# Minibinder variants against WDR31

The target is WDR31, a WD-repeat protein from Eumetazoa; the sequence used here may cover only one domain.

Target sequence: MDVVTDICWVPGQQTVAQTGEDKVLKLWDARGLYVSCTFPQKQYIQTSCDVSRDGNYCLTTSNGFGGQGCEATLWDVRAMKAVCEYRGHRETASACAFLPPVLSQPLVATASHDCTVRIWDQNTQDCLCVQTLPVSGPLTALAGFDDASLCCSSFNTGVHLFHLDVTPEQKVNLIRKAQF

The site consists of strands and connecting loops, mostly near the C-terminal end of this sequence. A 67-residue minibinder meets it with its own strands, loops and a helix.

Starting binder: LKEPLSEYELKRSEFEIDGVTFTITYLENPKTGRVLSLGLESEGENEEAARKMFKVVYTQIRNILAQ

Co-folded model of the target and the binder:
């Protein structure tokens, strides 16, 4: 008996990705309402998920604490296994997103109860940006958009809207656009 | 422990992302900077962008209701 923490439709398919308190990422066949794929169990609860536009990768986040188990995990859907992890958050990672392909390199974003948003190079796992949202409380949801907007919800200070900027030197910055 | 509702100001903002115009209604306490999302409206044909923004704003609303 396990609580569902997040669901996400696989683009262009009758498939739903689901994370839960059982520490597992699953795929469901939405037509037949059965589990079509179960990925290897992690050590911590998986708190959120996202699916790449091509449907080939999933992201999940973990509910660790004190820097332990606070990673995001990239999963290869066809291979049914973890590819890599994005480590650096100090508290539960609570949301994740693949960022749009319009950017010069494949990027992923994570949000955490440590009040930060992090931007990662998908392929190298390098953390390219750490954006602190002071006094926000835990961050709870995250979305990336084709116009390079990024928005993030917080427990205390509403929704924060950013523009993602990549400089010619390959530095990644989040530029504040709005808060509401 | 909660701040009095009388300290909050009702606000409404409009912004555009991915061709969708969003209107958000929220409460803001200018003394503390606390923000409570109340609702989101969207206009535009990009359903994916609308769904993404709706999920983010609704998560904030759910967090408020859980307090």

All structures and binding changes described here come from computation, and none has been checked by experiment. Every swap is in the binder, and each variant is built on and compared with the running best, initially the starting design.

## 1. F15L and Q67H

F15, in the first strand, lies against target F180, while the terminal Q67 touches target F155. Predicted binding is essentially unchanged, and the starting design stays. L15 keeps F180 and adds target L161, whereas H67 makes no lasting contact. Position 15 apparently does not need an aromatic ring.

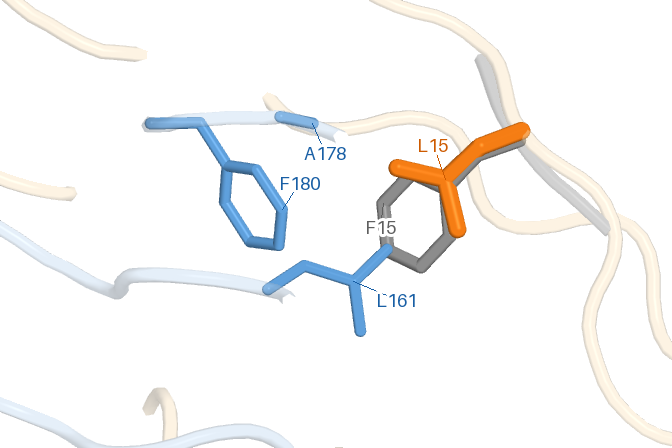
F15L with target L161, A178 and F180; in the close-ups, old side chains are gray, new ones orange and target residues blue. Dashes in these pictures mark polar contacts in a single prediction; the description keeps to bonds found in a majority of the models.

## 2. V56L, Q60L and N63A

All three positions are helical. V56 sits among target A141, L142, C151–S153 and V159, Q60 hydrogen-bonds to the backbone of target S154, and N63 bonds to target T140. The result is a large predicted loss, and the swaps are dropped. No reliable pose emerges. Removing two polar side chains while enlarging a closely surrounded one may disrupt the helix's fit.

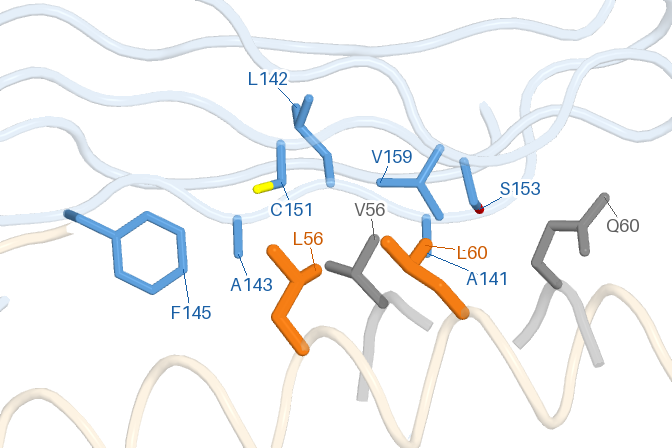
V56L and Q60L with target A141–A143, F145, C151, S153 and V159.

## 3. D18R, V57I and T59N

Loop residue D18 hydrogen-bonds to the backbone of target D146 and D147, despite their like charge. On the helix, V57 grazes target V159 and T59 rests against target T140 and A141. This variant is predicted to bind far more weakly and is discarded. R18 forms a salt bridge with D146, I57 reaches target F180, and N59 bonds to T140 and target S153. The backbone bonds at position 18 disappear, however, and may be worth more than these additions.

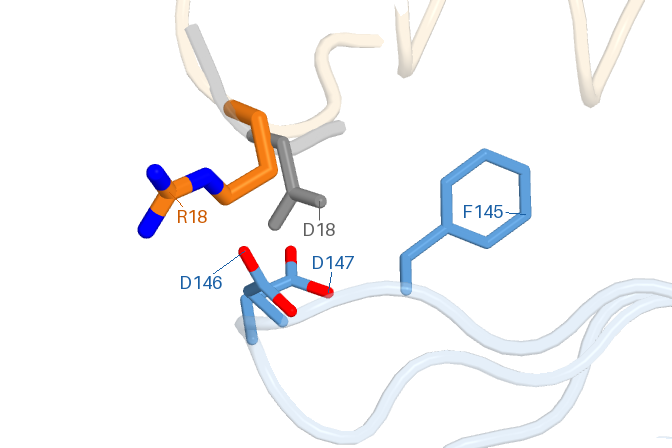
D18R with target F145, D146 and D147.

## 4. I24V, K55E and V57Y

I24, in the second strand, contacts target F180. Helical K55 forms a salt bridge with target D6, and V57 only brushes target V159. A large predicted loss rules out the set. The complex cannot be placed with confidence; possible causes include an acid facing D6 and the bulk of tyrosine.

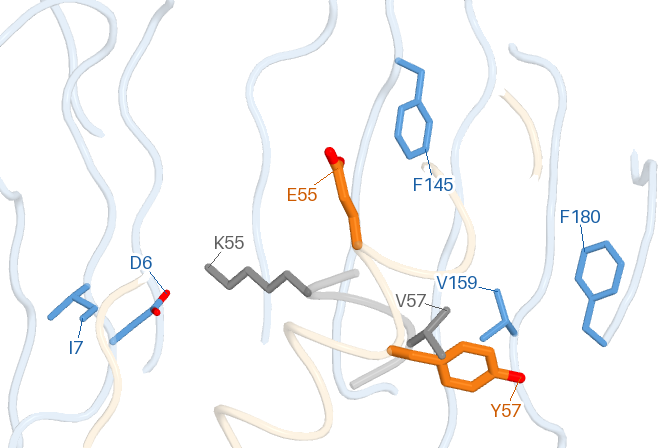
K55E and V57Y with target D6, I7, F145, V159 and F180.

## 5. E16P, D18G and A49R

E16, in the first strand, grazes target D147, D18 grips that loop's backbone, and helical A49 lies against target F145. The variant is predicted to bind much more weakly and is not kept. The pose shifts: R49 forms a salt bridge with D147, but G18 leaves the loop and binder I17 loses F145. Proline in a strand beside a flexible glycine may unsettle this segment.

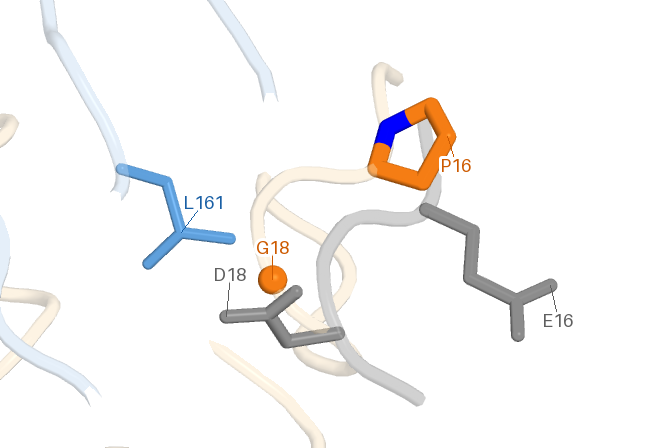
D18G and E16P with target L161, with the old binder laid onto the new pose.

## 6. E48M and K52D

On the helix, E48 has marginal contact with target R53. K52 lies near that same positive charge, leans on target A143 and F145, and hydrogen-bonds to the backbone of target G144. The predicted loss is large, and neither swap survives. No dependable pose is found. Aspartate might suit R53, but it lacks lysine's long nonpolar stem and cannot donate the bond to G144.

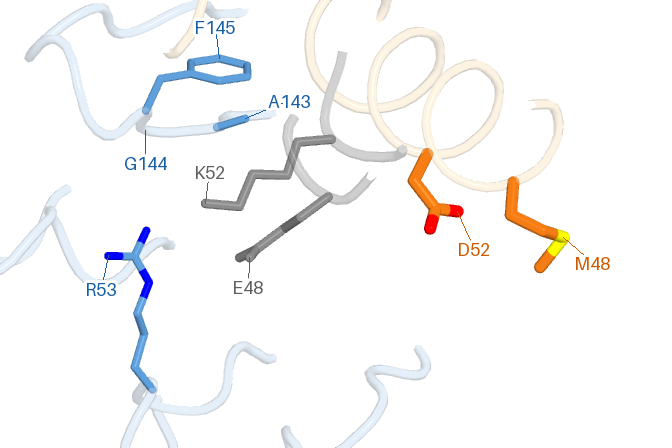
K52D and E48M with target R53 and A143–F145, with the variant laid onto the earlier design's pose.

## 7. A49G and Q60L

Helical A49 touches target F145, while Q60 contacts target S153, G158 and V159 and bonds to the S154 backbone. The pair gives a large predicted loss and is set aside. The pose is uncertain. Glycine tends to destabilize helices, and leucine cannot replace glutamine's hydrogen bond, so either swap could be responsible.

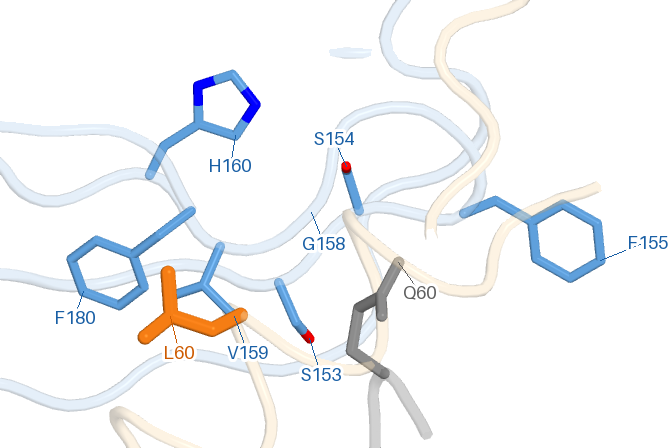
Q60L with target S153–F155, G158–H160 and F180, with the variant laid onto the earlier design's pose.

## 8. I17H and R34Q

I17, in the first strand, nestles against target F145, S149 and L161. R34, in the third, skims target N156. This variant is predicted to bind far more weakly, so the running best stands. H17 retains F145 and L161 and hydrogen-bonds to target D147 and S149, while Q34 remains peripheral. Binder D18 loses a backbone bond to D147. The new polar contacts probably compensate poorly for isoleucine's hydrophobic fit.

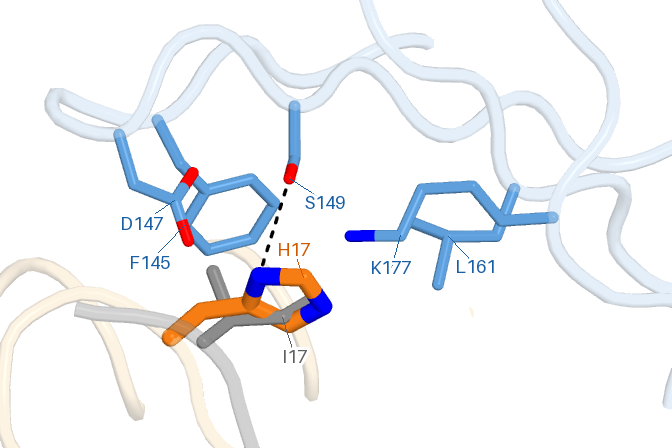
I17H with target F145, D147, S149, L161 and K177.

## 9. K52E and Q67E

Helical K52 runs along target A143 and F145 and bonds to the G144 backbone; terminal Q67 touches target F155. A large predicted loss follows, and both swaps are abandoned. There is no trustworthy pose. Together with variant 6, this suggests that lysine's contacts matter more than relieving repulsion from target R53, although neither variant changes K52 alone.

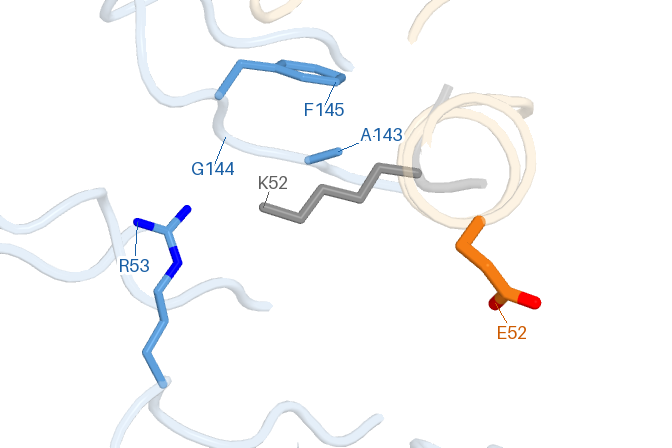
K52E with target R53 and A143–F145, with the variant laid onto the earlier design's pose.

## 10. R34Y, A49G and V56M

Strand residue R34 grazes target N156. On the helix, A49 meets target F145 and V56 occupies the patch around target C151 and V159. The combination is predicted to bind much more weakly and is not retained. Y34 reaches target V135 and M56 adds target A143, but G49 nearly loses F145 and binder Q60 loses target S153. Methionine may crowd the helix's seat, or glycine may loosen the helix.

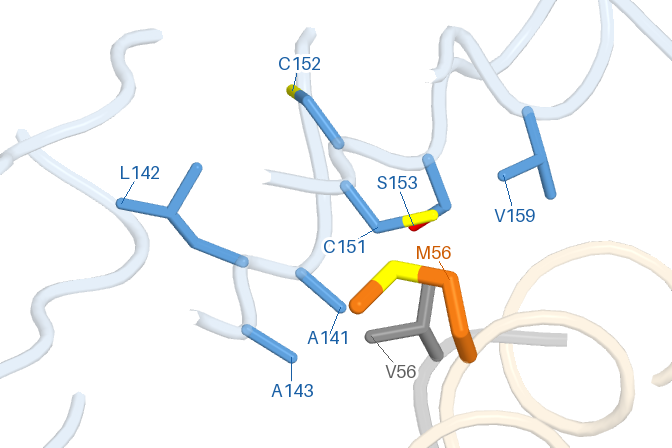
V56M with target A141–A143, C151–S153 and V159.

## 11. D18H, M53Y and K55R

Loop residue D18 holds the backbone of target D146 and D147. Helical M53 covers target F145 and C151, and K55 pairs with target D6. The outcome is a large predicted loss, leaving the running best unchanged. No convincing pose forms. Arginine preserves the charge at position 55, so the rings at 18 and 53 are plausible suspects, though its different shape could also matter.

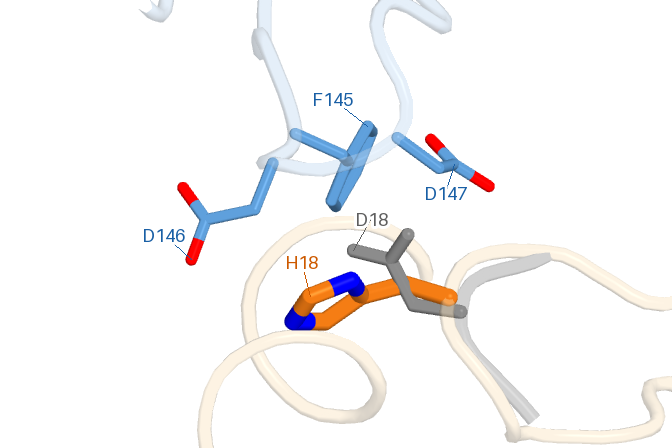
D18H with target F145, D146 and D147.

## 12. L36H, L38I and T59S

L36 and L38, in the third strand, have no persistent target contact. Helical T59 rests against target T140 and A141. The variant gives a predicted gain and becomes the running best. S59 hydrogen-bonds to T140 and target S153, H36 brushes target F155, and I38 stays clear. Binder V35 gains a backbone bond with target G158, and binder S37 bonds to the backbone of target F180. A smaller residue at 59 and better strand pairing may both help, but their effects cannot be separated.

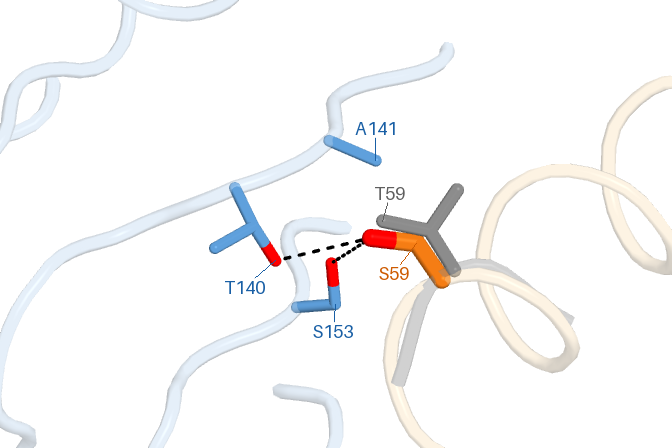
T59S with target T140, A141 and S153.

## 13. K55A and V56I

On the helix, K55 pairs with target D6, and V56 now touches target L142, A143, C151, S153 and V159. This variant is predicted to bind far more weakly and is dropped. Its placement is unreliable. Alanine cannot form the salt bridge, and isoleucine, like leucine and methionine before it, may be too large for position 56.

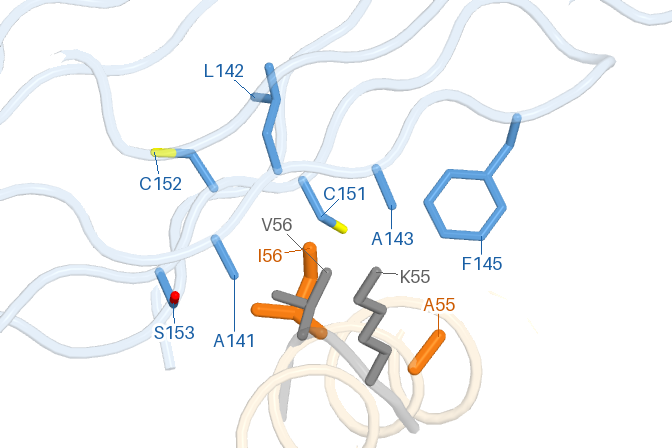
V56I and K55A with target A141–A143, F145 and C151–S153, with the variant laid onto the earlier design's pose.

## 14. F15V and V35K

F15, in the first strand, contacts target L161 and F180. V35, in the third, pairs through its backbone with target N156 and G158 and touches T157 and F180. The variant is predicted to bind more tightly and takes over as the running best. V15 keeps both partners, and K35 preserves the backbone pairing while reaching target Q179. Binder D18 regains a backbone bond to target D147, and binder Q60 bonds to target S153, although S59 loses its bond to target T140. Valine's preference for strands and lysine's reach may each contribute.

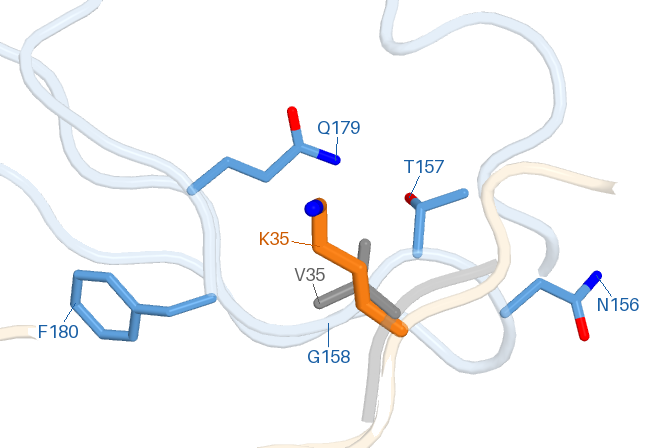
V35K with target N156–G158, Q179 and F180.

## 15. S59N and Q60K

These helical residues both hydrogen-bond to target S153, and Q60 also bonds to the backbone of target S154. Their replacement brings a large predicted loss and is not carried forward. N59 bonds to target T140 instead, K60 merely touches S154, and binder N63 loses its bonds to both T140 and S154. The swaps appear to break up a shared polar network.

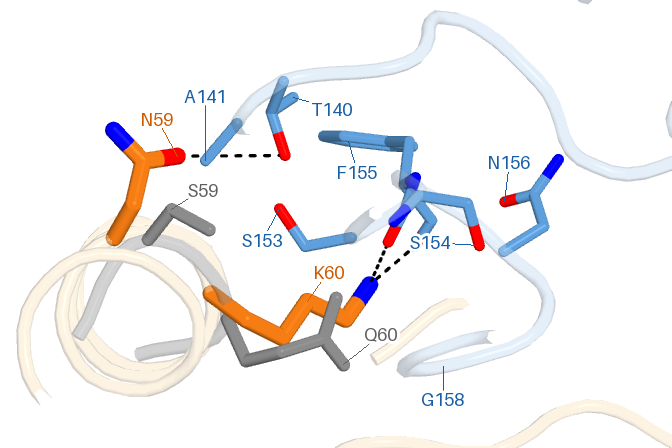
Q60K and S59N with target T140, A141, S153–N156 and G158.

## 16. D18K and S37Y

Loop residue D18 bonds to the backbone of target D146 and D147, and S37, in the third strand, to that of target F180. The variant is predicted to bind much more weakly and is discarded. K18 touches both aspartates without bonding to them. Y37 adds contacts with target G158 and V159, but binder K35 loses its backbone pairing with target N156. Lost loop bonds and a disturbed strand edge are both plausible causes.

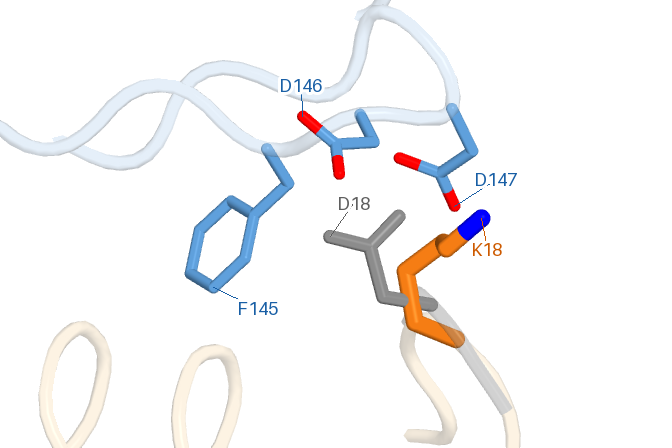
D18K with target F145, D146 and D147.

## What the target wants from a binder

The best design is variant 14, which carries F15V, V35K, L36H, L38I and T59S. It shows a large predicted gain over the start and has a confidently modelled interface.

Final binder: LKEPLSEYELKRSEVEIDGVTFTITYLENPKTGRKHSIGLESEGENEEAARKMFKVVYSQIRNILAQ

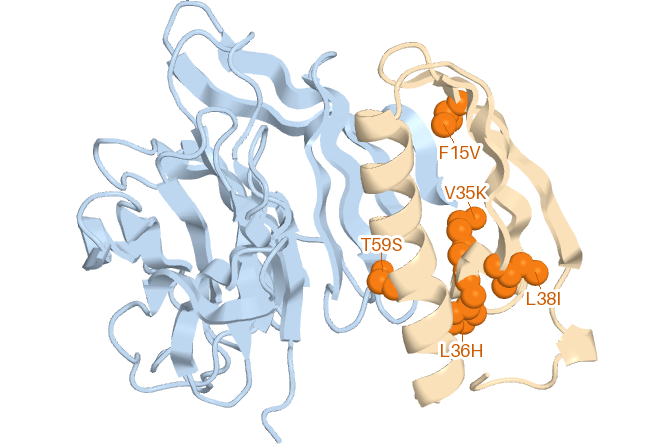
The final complex, with the target in pale blue, the binder in pale orange and side chains that differ from the start as orange spheres.

Because every variant combines swaps, preferences at single positions remain inferences. The predictions favor hydrophobic cover for target F145, C151, L161 and F180, supplied by binder V15, I17, I24, Y26, A49 and M53, with a compact valine at 56 against target V159.

They also favor specific polar contacts. Binder D18 holds the backbone of target D146 and D147, K52 reaches that of target G144, and K55 pairs with target D6. A small serine at 59 and the amides of Q60 and N63 bond to target T140, S153 and S154. The third strand pairs with target N156 and G158 through position 35, where lysine fits, while S37 bonds to the backbone of target F180.

The changes to avoid, judging by the predicted losses, are larger residues at 56, glycine at 49, histidine at 17, asparagine at 59, and replacements for D18, K55 or Q60. Matching charges alone is a poor guide here: variants with a base at 18 or an acid at 52 all give large predicted losses, probably in part because they give up hydrogen bonds to the target's backbone.